# Side-chain replacements in a minibinder against a GNAT family N-acetyltransferase

Target, a GNAT family N-acetyltransferase from Parvularculaceae: MSVILRKTDPQGDAEALHRIYGDAESCRYLPDPHFATVEETVSKLSEWVNGAPQSDWAIVFEGDVVGRVTIYEKPNGVWEIGIMVTPKTRGRGIAVAGCQEAIDRVDAASKPRRIIADIDPDNAGSIALFERLGFKLEGVLRKEWVTHLGVRDTCLYALIDDDPRPWRSA

Starting minibinder, 74 residues: MRDLDELRERITEEYREILRRGGDKDEFYDYVRELFRRRGIRFDRYGRLRINGRYYYIRFTPDRVRVVPLDFRQ

Predicted complex (target, then binder):
């Protein structure tokens, strides 16, 4: 399975990505709820891409924009990864492939010591995804977030520079 | 948000100054943490800000610092 990562284009990608950011189920564990309009999706993508122009990628599969993956630098040399794919593309290995390519790019360009994923304990799909990528659970932080769902715990997962990247070990 | 824009310009100016004198991003984060603490804005070890009930983080480009809405939590 092969995906193409290219820089997110807020205007050009908004219609496709609104299938995520306009979808309540897809946004369930995000801090804020889904957006009502494609125009809101354009606006937020513009803010996000301007904040991370070189590590915010649209995931393209068979010519279609089907997701977005980003890896952000945080304090003290730590990076954080986020991944969203459209509902219709879930369960097909597309999110895994997008994350693998994104991590490979950031490893090559920046050599992060530590990449984290901040995952709601109820998000079984995301937990399975990051465990498959070789991320390890480091702890459960109780009452860490206040989101549109109220007060939430979080599972802190990390992949460090010493950890194997399972997709590369063959 | 206008308050975020003014803070963003102020912290961008400090970032440029720190780099000009040979400092690093850790020195910058210390400045930002103190600036926000004095304003009652929480800035945690993961780089999260919470302002008016919404979450933000700080991003770097070669010439500036941005305060952007947090777009990911899994």
């Amino acid at each position: 399975m092969s995906v193409i990562l290219r820089k997110t284009d807020p205007q050009g990608d908004a219609e496709a990505l609104h299938r995520i950011y306009g979808d309540a189920e897809s946004c369930r564990y995000l801090p804020d709820p889904h957006f009502a309009t494609v125009e809101e999706t354009v606006s937020k993508l513009s803010e996000w891409v301007n904040g991370a122009p070189q590590s915010d990628w649209a995931i393209v599969f068979e010519g279609d924009v089907v997701g977005r993956v980003t890896i952000y630098e945080k304090p003290n040399g730590v990076w954080e990864i986020g991944i969203m794919v459209t509902p219709k593309t879930r369960g097909r290995g597309i999110a895994v492939a997008g994350c693998q390519e994104a991590i490979d790019r950031v490893d090559a360009a920046s050599k992060p010591r530590r990449i984290i994923a901040d995952i709601d304990p109820d998000n079984a799909g995301s937990i399975a995804l990051f465990e498959r990528l070789g991320f390890k659970l480091e702890g459960v932080l109780r009452k860490e977030w206040v989101t549109h769902l109220g007060v939430r715990d979080t599972c802190l997962y990390a992949l460090i520079d010493d950890d194997p990247r399972p997709w590369r070990s063959a | 948000m206008r308050d975020l824009d003014e803070l963003r310009e102020r912290i961008t100016e400090e970032y440029r100054e720190i780099l000009r004198r040979g400092g690093d991003k850790d020195e910058f984060y210390d400045y930002v943490r103190e600036l926000f603490r004095r304003r009652g804005i929480r800035f945690d070890r993961y780089g999260r800000l919470r302002i008016n009930g919404r979450y933000y983080y700080i991003r770097f480009t070669p010439d500036r610092v941005r305060v952007v809405p947090l777009d990911f939590r899994q």

The binder's C-terminal tail initially lay against the target strands bearing T70, Y72, G82 and D118, near the acidic loop residue D120. Other binder segments met target W48, K74, P75 and the E144–V146 loop. All structures and binding effects described here were computed, and none were measured.

Replacements always refer to the binder. Each candidate was made from, and compared with, the incumbent, the best design up to that point.

## Candidate 1

R45F, P69R and F72A were combined. Binder R45 grazed target P75, P69 lay against target E47 with a backbone hydrogen bond to W48, and F72 rested on target T70, Y72 and G82. The candidate scored far below the incumbent and yielded no reliable complex. Losing the aromatic ring or proline's rigidity could have been responsible.

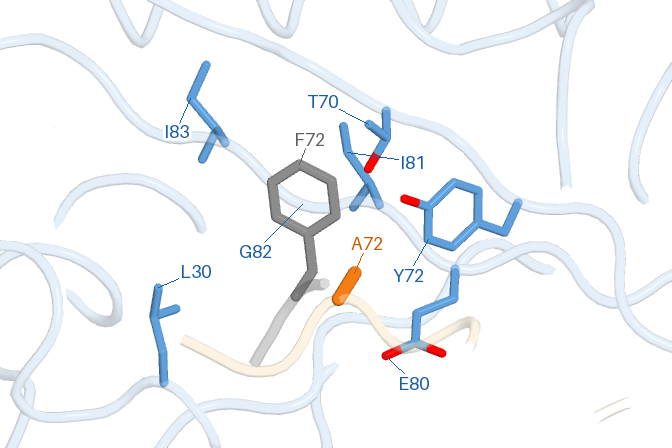
F72A near target T70, Y72 and G82, with the old side chain gray, the new one orange and target residues blue. Here and below, any dashes link polar atoms that lie close in one sampled model; the text goes by what most predictions agree on, which may be fewer bonds.

## Candidate 2

Y46E, R50K and L70I altered residues touching target K74 and I116, V146, and P31 and W145, respectively. Together they were predicted to be strongly deleterious, and the binder could not be placed with confidence. A carboxylate may have been ill-suited to the nonpolar surface around target I116.

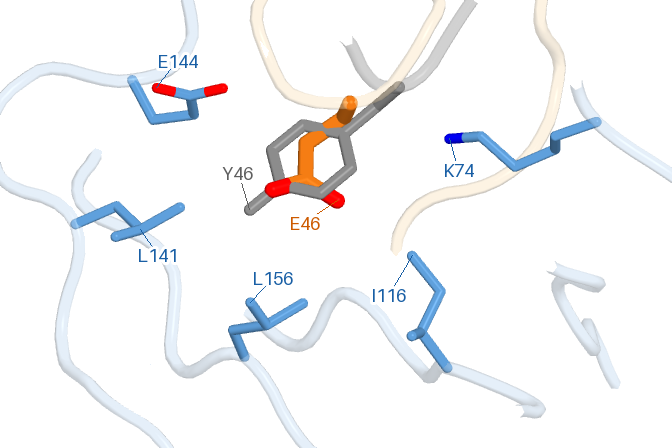
Y46E beside target K74, I116 and L141.

## Candidate 3

R45T changed a marginal contact with target P75, and R59H an arginine lying across target G51, A52 and Y72. This was a much poorer predicted binder. With no dependable model of the complex, the cause remained unclear.

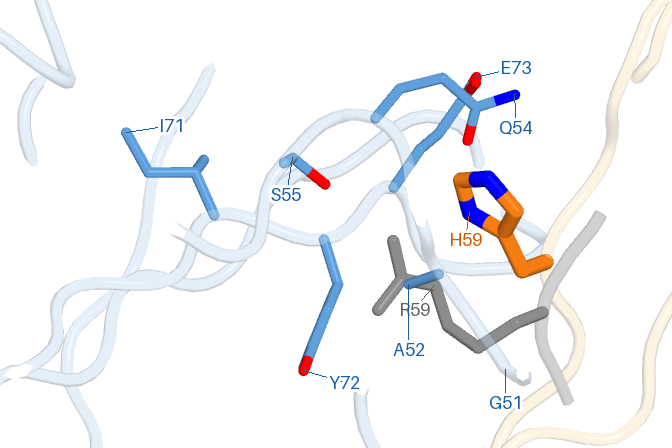
R59H near target G51, A52 and Y72.

## Candidate 4

D26Q, at a residue skimming target N76, accompanied R50I and L70I, at residues contacting target V146 and the P31/W145 pair. The candidate scored below the incumbent. Binder Q26 hydrogen-bonded to target N76, but I50 made no lasting contact and I70 kept only target W145. The lost packing probably outweighed the new bonds.

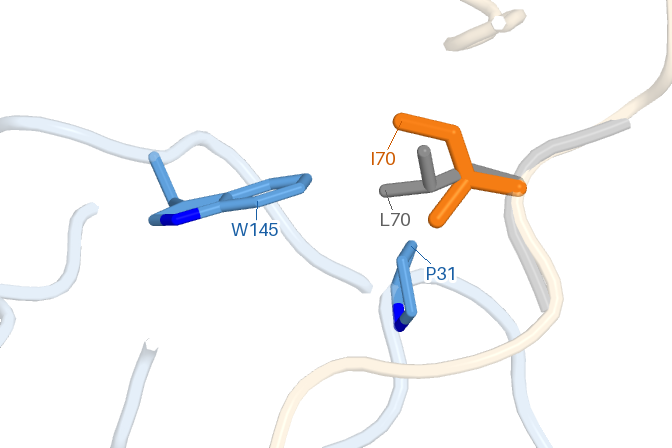
L70I with target P31 and W145.

## Candidate 5

D71M and F72V changed adjacent tail residues. Binder D71 formed a salt bridge with target R68, hydrogen-bonded to Y72 and touched W48, while binder F72 covered target T70, Y72 and G82. Predicted binding was far poorer, with no credible pose. As in candidate 1, shrinking position 72 may have left its site underfilled.

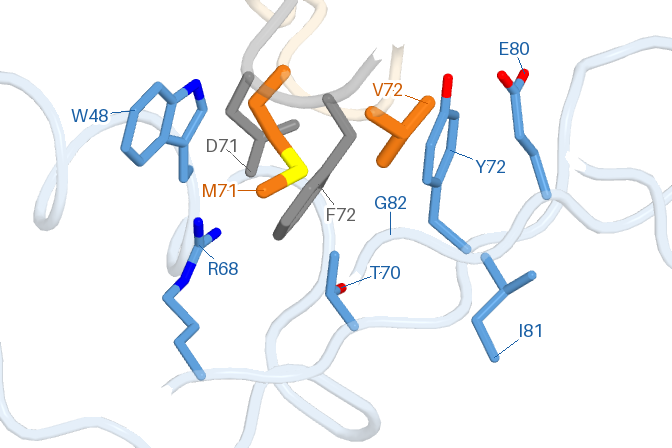
F72V and D71M among target W48, R68, T70 and Y72.

## Candidate 6

Y46F removed a hydroxyl from the ring on target I116. Q74N shortened the terminal residue, which hydrogen-bonded to target S126 and the backbones of I83, D118 and D120. The pair was predicted to be beneficial and became the incumbent.

Binder F46 kept its backbone bond to target K74 and now contacted L141. Binder N74 gave up target S126 but added a bond to the I81 backbone, still touching I119 and F130. The shorter amide may have fitted the backbone groups better, although neither replacement was tested alone.

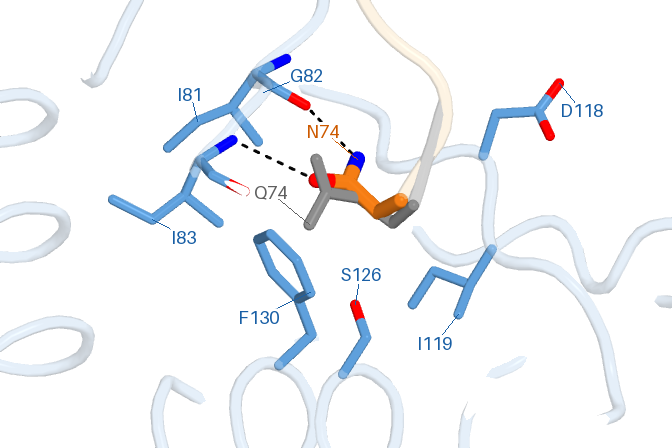
Q74N among target I81, I83, D118 and S126.

## Candidate 7

L70A trimmed the leucine on target P31 and W145, and D71S removed a carboxylate paired with target R68 but also close to D56. The combination was predicted to be neutral and was not retained. Binder A70 made only glancing contacts, and S71 kept target W48 without the salt bridge. Relief of repulsion from target D56, or a new hydrogen bond from binder R73 to target T154, may have offset the losses.

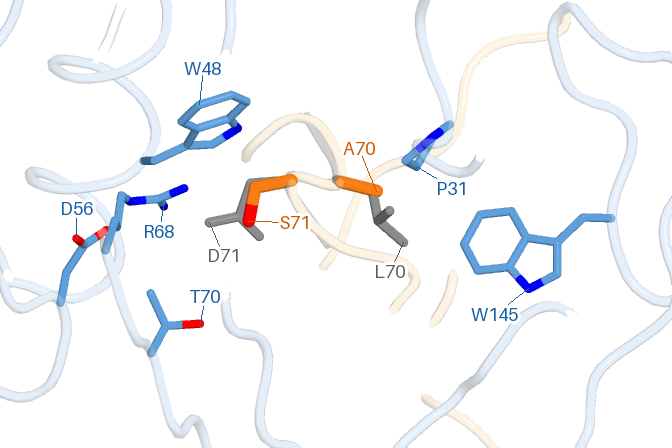
D71S and L70A near target P31, D56, R68 and W145.

## Candidate 8

R54K changed an arginine near the like-charged target K44. Y57N replaced a ring that lay on target Y72 and hydrogen-bonded to it and to E80. Scoring above the incumbent, this candidate took its place.

Binder K54 lightly touched target D32, N57 hydrogen-bonded to target K74, and F46 regained target I116. Reduced repulsion or a better fit of the small amide could have explained the gain.

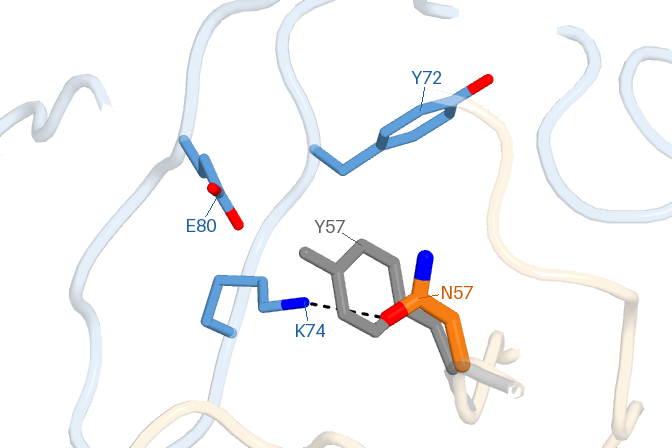
Y57N beside target Y72, K74 and E80.

## Candidate 9

R59S, R66H and F72W were introduced together. Binder R59 spanned target G51, A52 and Y72, close to the positive K74, and R66 scarcely reached target N50. Binder F72 now sat against target R68, T70, G82, I83 and M84. The result was a better predicted binder, and all three replacements were carried forward.

Binder W72 preserved that packing and added a hydrogen bond to target T70, as an indole can and a phenyl ring cannot. Binder S59 bonded to the target G51 backbone, and H66 settled against the same glycine. A salt bridge also appeared between binder R8 and target E47. The added bonds and the removal of a charge near target K74 plausibly helped.

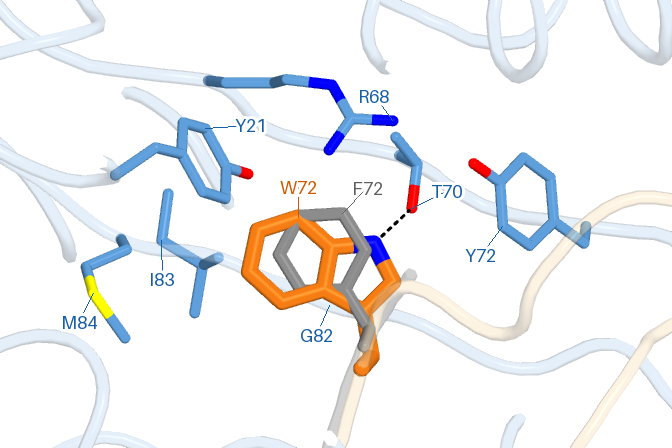
F72W among target R68, T70, G82, I83 and M84.

## Candidate 10

R50D reversed the charge of the residue on target V146, and N57R replaced the amide bonded to target K74. These were predicted to be deleterious. Binder D50 had no stable partner, while R57 bonded to target Y72 and the W48 backbone instead of K74. Aspartate was probably too short for V146, and arginine may have been unwelcome near the target lysine.

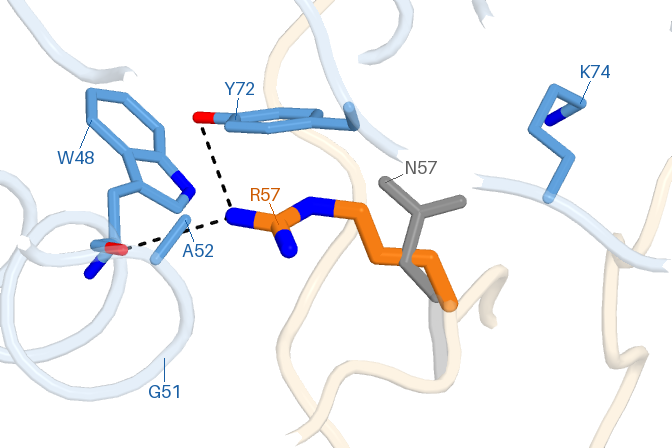
N57R near target W48, Y72 and K74.

## Candidate 11

Y55G removed a ring that lay on target W145 and hydrogen-bonded to the V146 backbone. R73Y replaced an arginine that formed salt bridges with target D118 and D120, bonded to D153 and T154, and touched P31 and W145. The candidate fell far below the incumbent in predicted binding. Both new residues only brushed the target, and binder N74 lost target I119. Neither could replace the original interactions, which likely loosened the tail's hold.

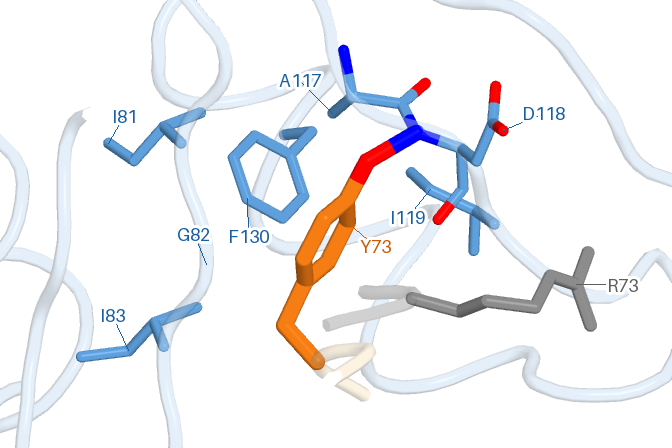
R73Y near target D118, I119 and F130, with the old binder superimposed on the new pose.

## Candidate 12

S59M, T61L and W72F changed residues that, respectively, bonded to target G51, touched P53, and filled the site around T70. This was a poorer predicted binder. Binder M59 packed against target G51 and Y72 without the hydrogen bond, and L61 stayed on target P53. Binder F72 retained only target G82. The extra nonpolar bulk at 59 and 61 apparently did not compensate for the lost bonds and ring contacts.

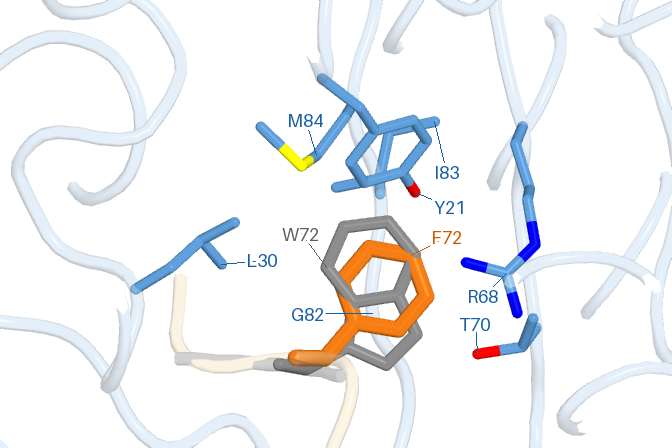
W72F among target R68, T70, G82 and M84.

## Candidate 13

R48Y and R73V replaced two arginines on target W145, the first paired with target D118 and E144, the second with D118 and D120. The predicted effect was strongly deleterious. Binder Y48 touched target K74, E80 and W145 and hydrogen-bonded to E80, whereas V73 kept only target W145. Together with candidate 11, this suggested that the acidic patch needed positive partners.

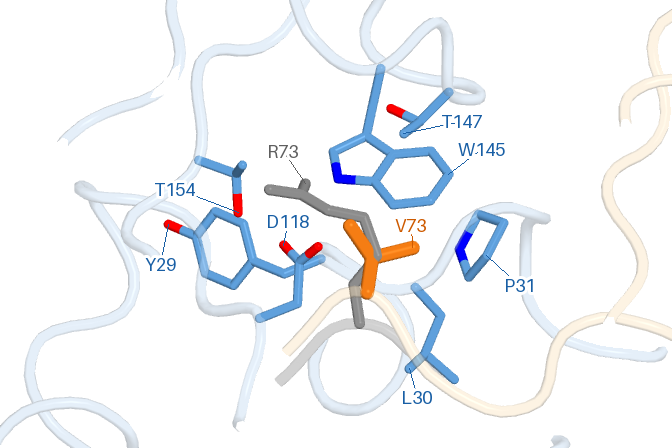
R73V near target P31, D118, W145 and T154.

## Candidate 14

R8A and R42K altered salt-bridge partners of target E47 and E144, and P69A changed the proline against target E47 and W48. The candidate scored far below the incumbent, with no trustworthy pose. Candidate 1 had also lost this proline, whose rigidity may have positioned the tail, but other changes accompanied it both times.

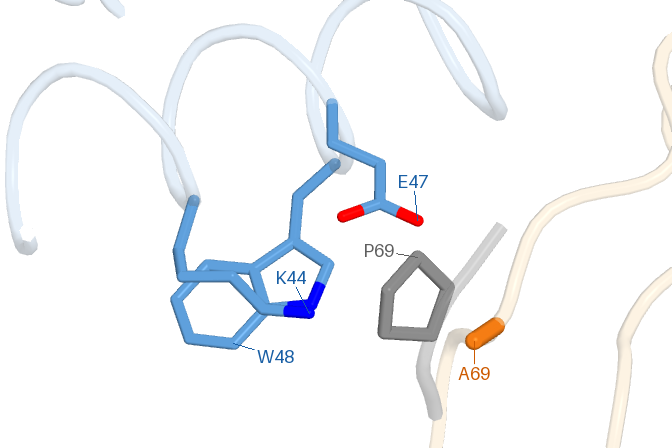
P69A beside target K44, E47 and W48.

## Candidate 15

R50H, N57Y and V68A changed residues contacting target V146, K74 and E47, respectively. A much poorer predicted binder resulted. Binder H50 held no persistent contact, Y57 exchanged the target K74 bond for packing on Y72, and A68 moved to target G51. Binder R8 lost its salt bridge, and F46 lost target I116 and L156. These scattered losses suggested a shift of the whole binder.

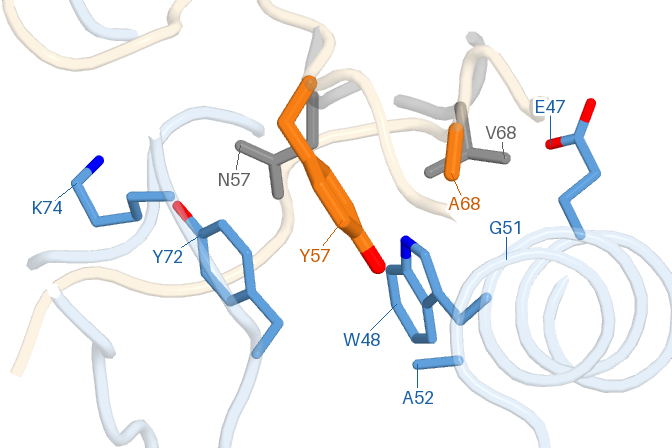
N57Y and V68A near target E47, G51, Y72 and K74.

## Candidate 16

Y29K replaced a ring on target P75, D71F the carboxylate bonded to target R68 and Y72, and W72F the indole bonded to target T70. The set was predicted to be highly deleterious, and no convincing complex emerged. Since serine had been tolerated at 71 but the methionine candidate had also fared badly, nonpolar bulk there may have mattered more than lost charge.

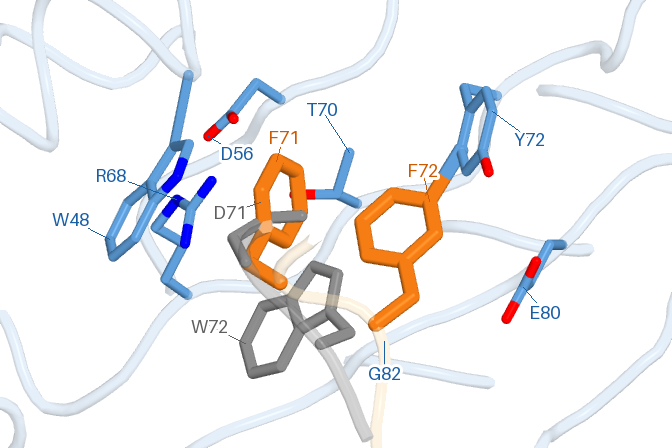
W72F and D71F among target W48, R68, T70 and Y72.

## Final design

Candidate 9 was the best overall and a far better predicted binder than the start. It carried Y46F, R54K, Y57N, R59S, R66H, F72W and Q74N.

Final sequence: MRDLDELRERITEEYREILRRGGDKDEFYDYVRELFRRRGIRFDRFGRLRINGKYYNISFTPDRVHVVPLDWRN

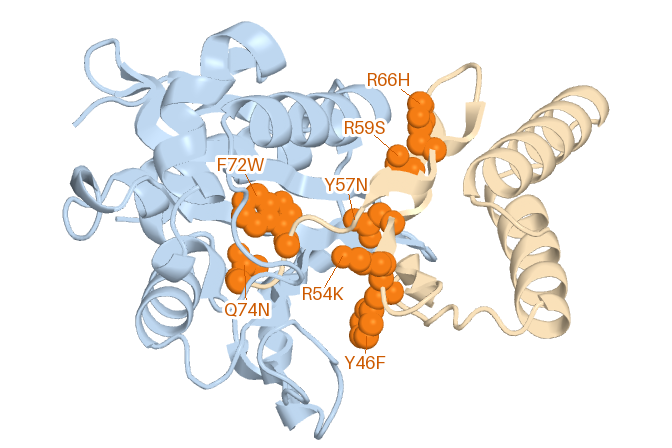
The final complex, with the target pale blue, the binder pale orange and side chains differing from the start as orange spheres.

## What the predictions favored

Because replacements always came in groups, preferences at individual positions remained inferences. The binder's tail appeared to carry much of the interface. The predictions favored proline at 69, a small polar residue at 71, tryptophan at 72 against target T70 and G82, arginine at 73 for target D118 and D120, and asparagine at 74 for the target's exposed backbone.

Elsewhere, they favored binder F46 on target I116, L141 and L156, and binder R48, R50 and Y55 along the target E144–V146 loop. Small polar residues at binder 57 and 59 suited target K74 and G51.

The changes to avoid were shrinking binder position 72, adding nonpolar bulk at 71, enlarging 57 or 59, and replacing P69 or the arginines at 48, 50 and 73.